An arginine on a short helix, flanked by another arginine and a histidine, is the landmark of this site on acyl-[acyl-carrier-protein]--UDP-N-acetylglucosamine O-acyltransferase from Arcobacter sp. Beside it lies a surface rich in glycine, methionine and other nonpolar residues. The binder is an antibody Fv, with each chain numbered sequentially. All structures and binding effects here come from prediction rather than experiment.

Target sequence: MGYVHLGHDVIIGNHCILANAATLAGHVELGDYVVVGGMTPIHQFIHIGDYAMIGGASALAQDVPPFCMAEGNRANLRGLNLTGLRRHLEREDINALKSAYRDLFESGQPLKETASRLLEETKNHYVNDLCDFVLKTKRGIPFERKNNDK

Starting heavy and light chains: VH: QVQLVQSGAEVKKPGASVKVSCRASGYTVRNYAMSWVRQAPGQGLEWMGWINPFVILTDYSQKLQGRVTMTTDTSTNTVYMELRTLQSDDTAVYYCARLEQWFSASLDDDDEDVWGQGTTVTVSS VL: DVVMTQSPLSLPVTLGQPASISCRSSQSLQSDYGINYLNWFQQGPGQSPRRLIYKASKRDSGVPDRFSGSGSGTDFTLKISRVEAEDVGVYYCMQDLETRLTFGGGTKVEIK

Modelled complex:
Amino acid sequence: MGYVHLGHDVIIGNHCILANAATLAGHVELGDYVVVGGMTPIHQFIHIGDYAMIGGASALAQDVPPFCMAEGNRANLRGLNLTGLRRHLEREDINALKSAYRDLFESGQPLKETASRLLEETKNHYVNDLCDFVLKTKRGIPFERKNNDK
Amino acid sequence: QVQLVQSGAEVKKPGASVKVSCRASGYTVRNYAMSWVRQAPGQGLEWMGWINPFVILTDYSQKLQGRVTMTTDTSTNTVYMELRTLQSDDTAVYYCARLEQWFSASLDDDDEDVWGQGTTVTVSS
Amino acid sequence: DVVMTQSPLSLPVTLGQPASISCRSSQSLQSDYGINYLNWFQQGPGQSPRRLIYKASKRDSGVPDRFSGSGSGTDFTLKISRVEAEDVGVYYCMQDLETRLTFGGGTKVEIK
Repeated sequence: MGYVHLGHDVIIGNHCILANAATLAGHVELGDYVVVGGMTPIHQFIHIGDYAMIGGASALAQDVPPFCMAEGNRANLRGLNLTGLRRHLEREDINALKSAYRDLFESGQPLKETASRLLEETKNHYVNDLCDFVLKTKRGIPFERKNNDK
Repeated sequence: QVQLVQSGAEVKKPGASVKVSCRASGYTVRNYAMSWVRQAPGQGLEWMGWINPFVILTDYSQKLQGRVTMTTDTSTNTVYMELRTLQSDDTAVYYCARLEQWFSASLDDDDEDVWGQGTTVTVSS
Repeated sequence: DVVMTQSPLSLPVTLGQPASISCRSSQSLQSDYGINYLNWFQQGPGQSPRRLIYKASKRDSGVPDRFSGSGSGTDFTLKISRVEAEDVGVYYCMQDLETRLTFGGGTKVEIK
């Protein structure tokens, strides 16, 4: 791709897609099957988990968990990357991730306490991966509470 | 219901260009990749490329690189494929298709492939 | 690019009898998580293609259970347990592990 720029000490997993003018600052780490949209700068020390997808013309200042979609300037989580998950996971696993995503990012409960609880309660490998990422984040995770008075 | 409706048949001379439209209904083109696949008379399917508006990325088959351009118009929910410098062996039926791929964006649970009806392009002198 | 090779190229079958179509890829289509990125498409005469099978073995909604897919890695098979008249057409395998998609050459199923 033209004009992709990688800072020092960047780690990129397998099968990643970096679109035109994606710019990774120093110490950025990408998991496997990550898509970084075009014209998207990523701040230094950011971690992006497996199967995450970042929309084009975004600006990323915080970590993006595996299986999630983010976009915007400043980028926020938009939900799970459902198209990628349907190609990668079985319905049972996707449903487990939907439930975990809701508890972590849409419930209003404390993020790290919820992740610790889910790790103890679930045997699902993918939910464990999501929760481990949340517990290890140094830059935080950009999410908005999804409580629309219904 | 999700549908893809393509523009009508075209007859072109060698050296001309063709631009085929693919109008979507029932979903938003910005949220999915769209592939174009062509089929010459009596031949198999040939993938031409895809456009992913969400991540602002295109990829084209190596054979067609430099001759094909895919674009979107989100205001009309339409995807376009333009093939330039046409030759007789570009005579084919051209399909747009929403094919679910691991690099497509989507927040909904719809996982069915969707194909347009096809557009016949004939290149003859 | 991943090369997809189908056999046979033509498959005349008797109504009610089974049919088997082979697809081989030039590299493994299996992800690190064990998922095979192999799809099967059906194209009836004069029609647009439609997907029958994804992830090598999963049937799409509305696909009759006489269609089954199997295989892993580089070798895949589509089976029709009892061919019906409506099954006439060309069948294509397609890989989508890599972003540049590739189709097999097709297998024409016809009633003899």

Heavy CDR-H2 lies against the nonpolar surface, while CDR-H3 and the light chain surround the target's Arg86, Arg87 and His88. Each variant is made from the reference, the best design so far, and compared with it.

## Heavy position 30

Q: What does heavy Arg30→Val do in CDR-H1?

A: Predicted affinity holds steady, and the reference stays. Arg30 forms a salt bridge with target Glu71, whereas valine makes no lasting contact. Light Tyr33 also gains packing against the target's own Tyr33. The bridge seems dispensable, perhaps because water competes for both charges.

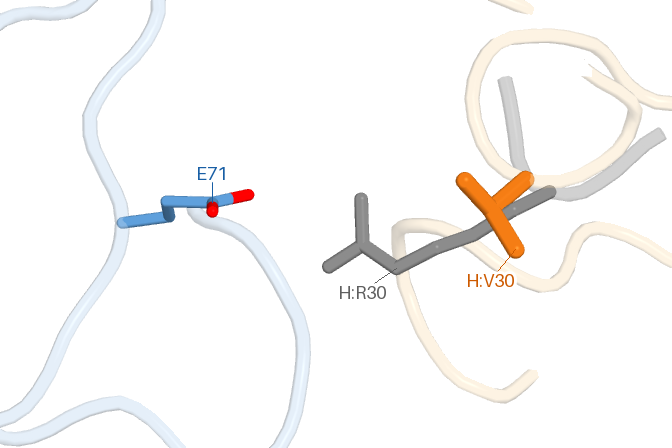
Heavy Arg30→Val near target Glu71, with the old side chain gray, the new one orange and target residues blue. Here and below, any dashes link polar atoms that lie close in one sampled model; the discussion ignores those that don't recur across predictions.

## Light position 97

Q: How does light Leu97→Ile fare in CDR-L3?

A: It performs about the same in silico and is not kept. Leucine only grazes target Tyr33, and its isomer has no persistent contact, so there is probably little to lose.

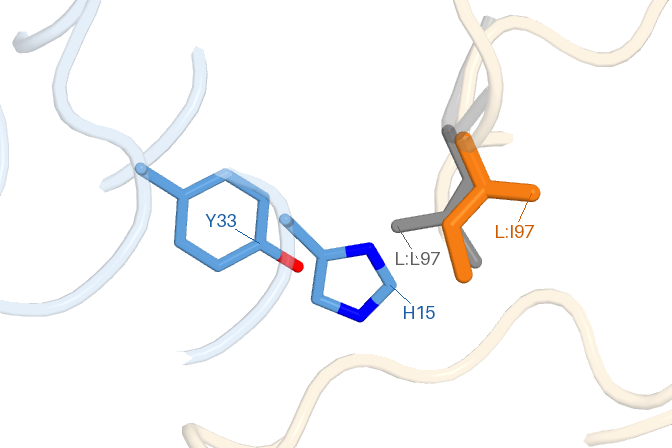
Light Leu97→Ile with target His15 and Tyr33.

## Heavy position 102

Q: What follows from heavy Trp102→Glu in CDR-H3?

A: The variant is expected to be a weaker binder and is dropped. Tryptophan packs against target Ile17, Tyr33 and Arg87, while the glutamate variant cannot be placed reliably. A broad ring can cover both nonpolar groups and an arginine's flat face, which an acid presumably cannot match.

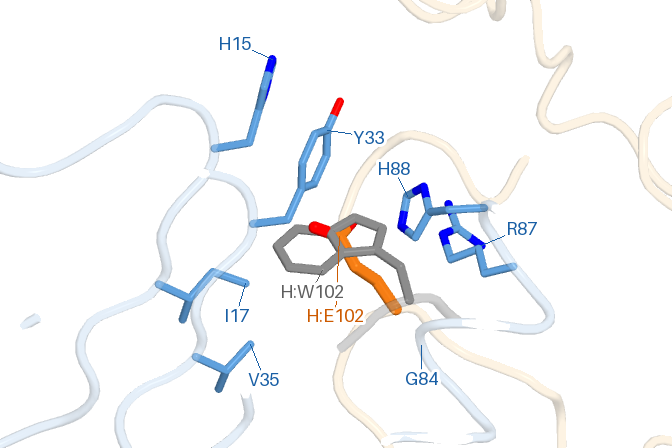
Heavy Trp102→Glu with target Ile17, Tyr33, Arg87 and their neighbors.

## Heavy positions 55 and 108

Q: What about heavy Val55→Tyr in CDR-H2 with heavy Asp108→Phe in CDR-H3?

A: The pair underperforms in silico, leaving the reference in place. Val55 nestles against target Val35, Gly37 and Met53, with a backbone hydrogen bond to Gly38. Asp108 has a backbone hydrogen bond with target Arg86. The variant has no dependable binding geometry. Tyrosine may crowd valine's niche, but either mutation could be responsible.

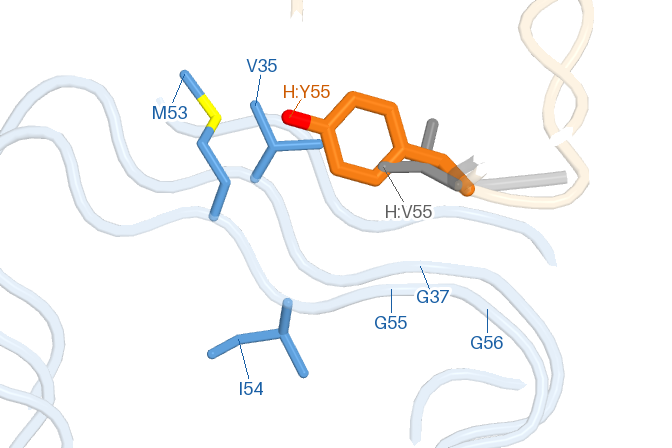
Heavy Val55→Tyr with target Val35, Gly37, Met53 and nearby residues.

## Light position 33

Q: What happens with light Tyr33→Lys in CDR-L1?

A: Predicted affinity rises, and this variant becomes the reference. The tyrosine hydrogen-bonds to target Asp50 and rests on Tyr51. Lysine instead forms a salt bridge with target Asp32 and packs on target Tyr33. A flexible, positive side chain plausibly suits this acidic edge, especially since light Asp32 starts out close to the like-charged target Asp32.

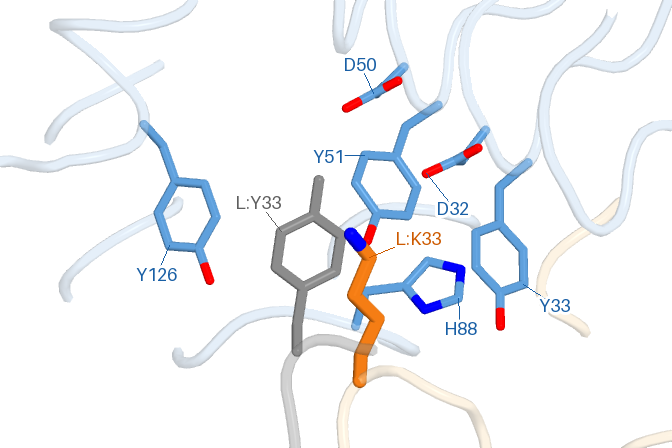
Light Tyr33→Lys with target Asp32, Tyr33, Asp50 and Tyr51.

## Heavy position 109

Q: How does heavy Asp109→Arg in CDR-H3 compare?

A: Predicted affinity is essentially unchanged, so the aspartate stays. Its salt bridge with target Lys98 gives way to an arginine close to the like-charged Arg86, and heavy Glu100 loses its bridge to Arg86. Light Asp96 gains a backbone hydrogen bond with target Arg87, while light Arg51 no longer sits near that positive charge. These shifts may offset one another.

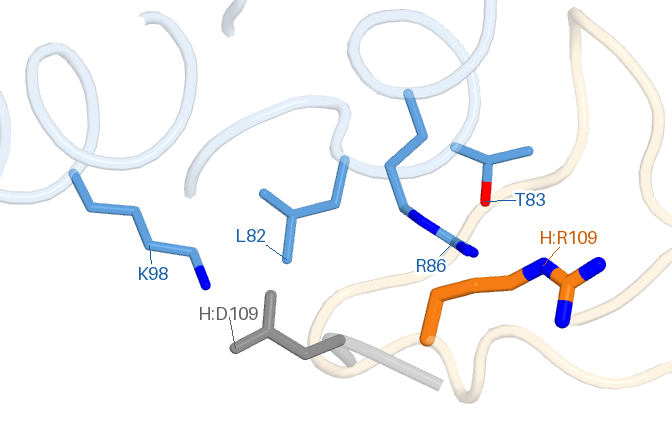
Heavy Asp109→Arg with target Arg86 and Lys98.

## Heavy position 106

Q: What is the effect of heavy Ser106→Arg in CDR-H3?

A: The variant ties with the reference in silico and is set aside. Serine hydrogen-bonds to target Thr83 and, backbone to backbone, to Leu82. Arginine packs along both residues and Arg86, bringing like charges together. Added packing, including heavy Phe103 on target Val35, may balance the repulsion and lost bonds.

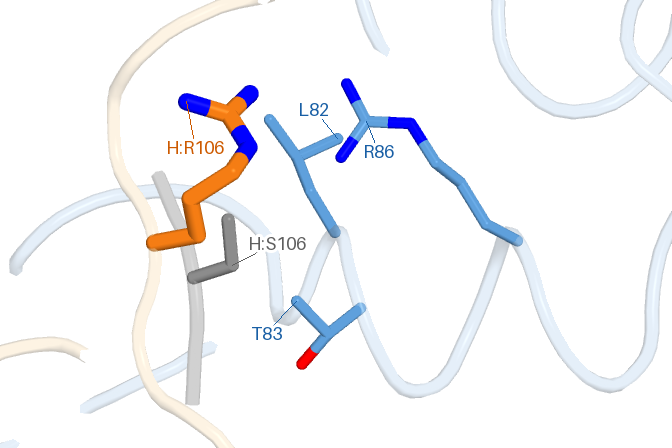
Heavy Ser106→Arg with target Leu82, Thr83 and Arg86.

## Heavy positions 56 and 104

Q: How do heavy Ile56→Gly in CDR-H2 and heavy Ser104→Asp in CDR-H3 fare together?

A: They are expected to reduce affinity, and neither is kept. Ile56 covers target Met39 and Gly56, contacts that glycine gives up. Asp104 touches target Thr83 as serine does, while light Lys55 loses its hydrogen bond to the target Leu89 backbone. Lost nonpolar packing is a plausible cause, though the aspartate may contribute.

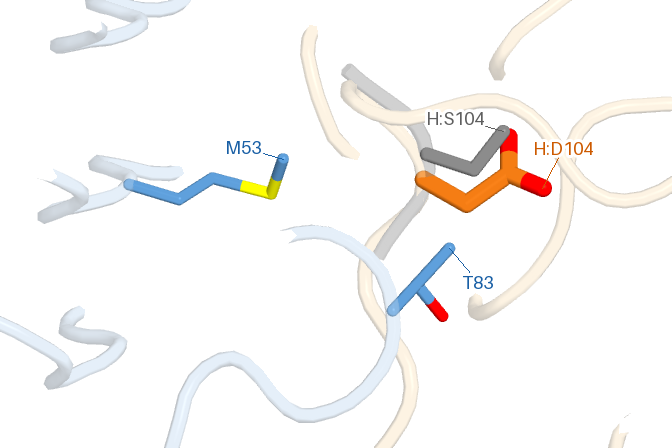
Heavy Ser104→Asp with target Met53 and Thr83.

## Heavy position 107 and light position 58

Q: What comes of heavy Leu107→Glu in CDR-H3 with light Lys58→Tyr in CDR-L2?

A: The pair outperforms the reference in silico, and both mutations carry forward. Leu107 packs on target Met69, Arg78 and Gly79, whereas glutamate merely brushes Leu82. Tyr58 replaces a salt bridge to target Glu90 with a hydrogen bond.

Neither change obviously explains the gain, but CDR-H3 also resettles. Heavy Gln101 and Ser104 gain backbone hydrogen bonds with target Thr83, and heavy Phe103 reaches target Val35. That may be the benefit, although neither mutation can be credited alone.

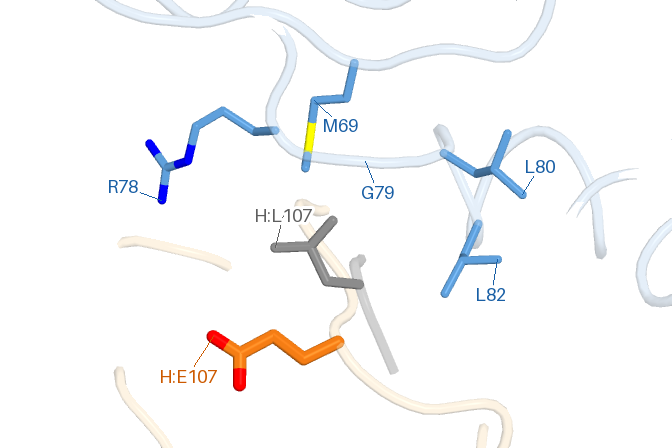
Heavy Leu107→Glu with target Met69, Arg78, Gly79 and Leu82.

## Heavy position 104 and light position 33

Q: What about heavy Ser104→Ile with light Lys33→Ser?

A: Predicted affinity falls sharply, so the reference stands. Ser104 packs and hydrogen-bonds at target Thr83, but isoleucine lies against Gly79 instead. Heavy Phe103 leaves target Ile17 and Val35, and heavy Ala105 leaves target Met69. Light Lys33 by now only skims target Tyr51, and its replacement skims His88. A displaced CDR-H3 looks the likelier cause, though the pairing leaves this open.

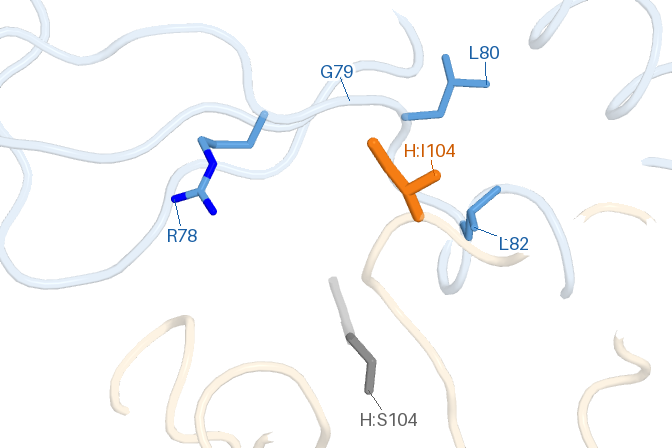
Heavy Ser104→Ile near target Arg78, Gly79 and Leu82, with the old binder laid onto the new pose.

## Light positions 35 and 55

Q: How do light Ile35→Glu in CDR-L1 and light Lys55→Leu in CDR-L2 perform?

A: The variant is expected to be a much weaker binder and is discarded. Ile35 packs on target His88. Lys55 lies along target Arg87 and hydrogen-bonds to the backbone of Arg86 and Leu89. No trustworthy complex emerges for the variant. Leucine cannot donate those bonds and glutamate replaces a nonpolar contact with a charge, so either could matter.

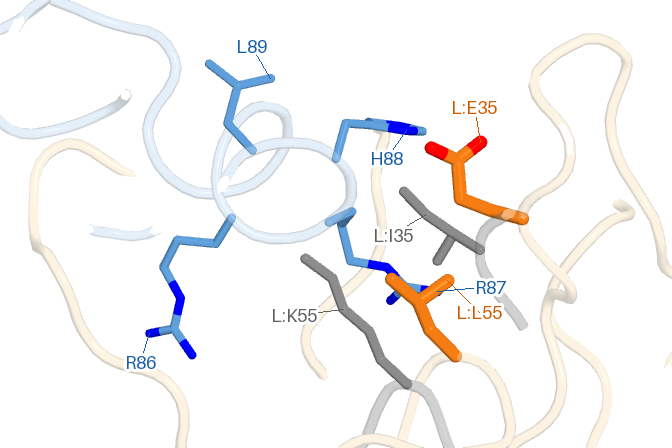
Light Lys55→Leu and Ile35→Glu with target Arg86, Arg87, His88 and Leu89.

## Heavy position 104

Q: What does heavy Ser104→Arg do on its own?

A: It underperforms badly in silico, and serine stays. The hold on target Thr83 disappears, with arginine just touching Met69, Arg78 and Leu82. Heavy Trp102 comes off target Arg87, and heavy Phe103 off Ile17 and Val35, although light Tyr54 gains a hydrogen bond to target Arg91. Together with the aspartate and isoleucine variants, this suggests that a small, neutral residue seats the loop best.

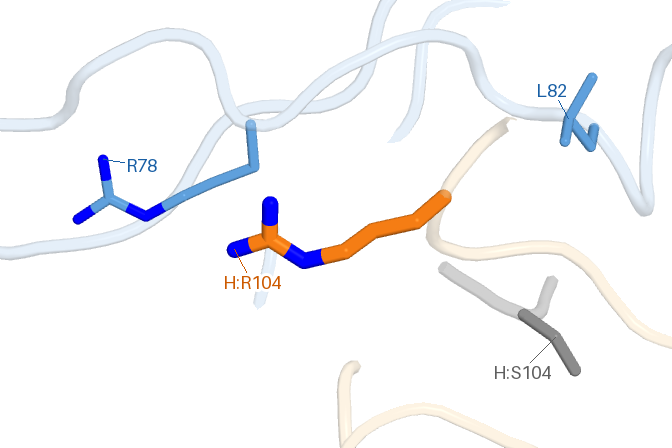
Heavy Ser104→Arg near target Arg78 and Leu82, with the old binder laid onto the new pose.

## Light position 37

Q: What follows from light Tyr37→Phe in CDR-L1?

A: It is expected to enhance affinity greatly, giving a new reference. Tyrosine packs on target Arg87 and hydrogen-bonds to His88, while phenylalanine packs on both. Light Ser31 now hydrogen-bonds to target His88, and light Asp32 to target His15. Removing the hydroxyl may let CDR-L1 settle more snugly, apparently outweighing losses such as the salt bridge from light Asp96 to target Arg87.

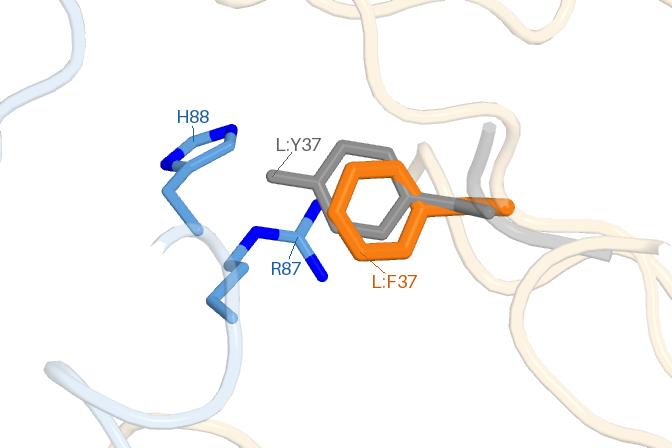
Light Tyr37→Phe with target Arg87 and His88.

## Light position 33 again

Q: How does light Lys33→Phe compare?

A: Predicted affinity falls, and lysine is retained. In this reference Lys33 packs on target His88. Phenylalanine does too and adds target Tyr33, but light Asp32 loses its packing on target His15 and Tyr33 and its hydrogen bond to the latter. The ring may displace its neighbor. Both aromatics tried here trail lysine, whose advantage seems to go beyond its earlier salt bridge.

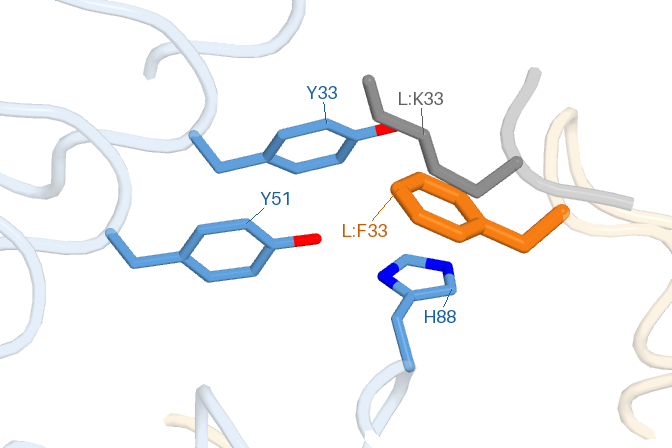
Light Lys33→Phe with target Tyr33, Tyr51 and His88.

## Heavy position 54

Q: What happens with heavy Phe54→Lys in CDR-H2?

A: The variant is expected to be a far weaker binder and is not kept. Phenylalanine covers target Met53, Gly55, Met69 and Glu71. Lysine preserves the backbone hydrogen bond to Gly56 and forms a salt bridge with Glu71, but abandons the methionines and Gly55. The new charge pair seems poor compensation for that nonpolar contact.

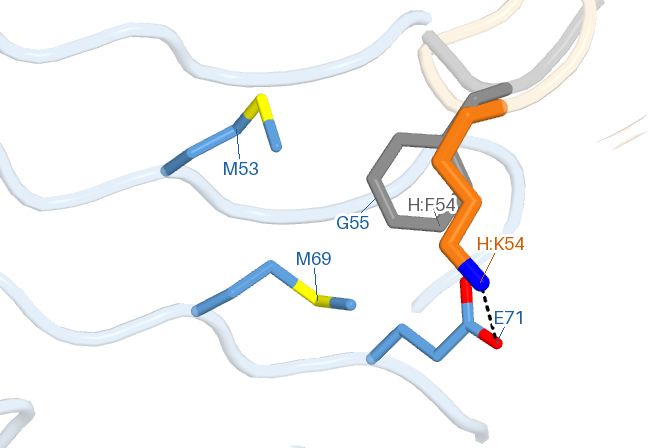
Heavy Phe54→Lys with target Met53, Gly55, Met69 and Glu71.

## What the target wants

The best design carries heavy Leu107→Glu and light Tyr33→Lys, Tyr37→Phe and Lys58→Tyr. It far outperforms the starting antibody in silico, with a confidently modelled interface.

Final heavy and light chains: VH: QVQLVQSGAEVKKPGASVKVSCRASGYTVRNYAMSWVRQAPGQGLEWMGWINPFVILTDYSQKLQGRVTMTTDTSTNTVYMELRTLQSDDTAVYYCARLEQWFSASEDDDDEDVWGQGTTVTVSS VL: DVVMTQSPLSLPVTLGQPASISCRSSQSLQSDKGINFLNWFQQGPGQSPRRLIYKASYRDSGVPDRFSGSGSGTDFTLKISRVEAEDVGVYYCMQDLETRLTFGGGTKVEIK

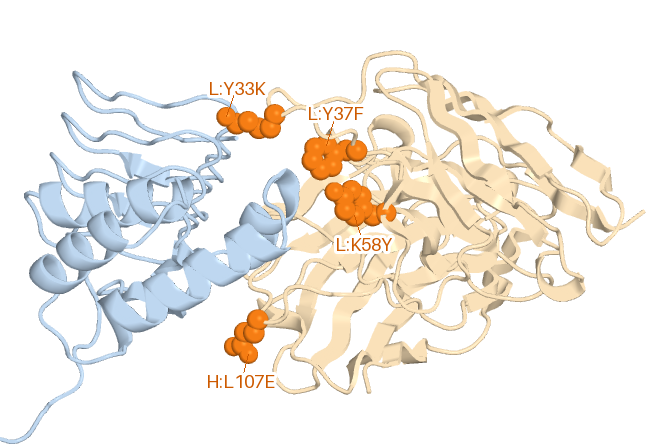
The final complex, with the target pale blue, the binder pale orange and side chains that differ from the start as orange spheres.

The predictions favor aromatic packing at the core: heavy Phe54 on the target's methionines, heavy Trp102 on target Ile17 and Arg87, and light Phe37, without a hydroxyl, on target Arg87 and His88. They also favor a small serine at heavy 104 and a flexible lysine at light 33.

On evidence from paired mutations only, they support keeping nonpolar heavy Val55, Ile56 and light Ile35, along with light Lys55 as a donor to the target's backbone. Heavy Glu107 and light Tyr58 are favored together.

Acidic CDR-H3 residues meet target Arg86, Arg91 and Lys98, yet individual salt bridges, such as those of heavy Arg30 and Asp109, appear expendable. The predictions argue against trading the rings at heavy 54 or 102 for charges, enlarging heavy 104, or placing an aromatic at light 33.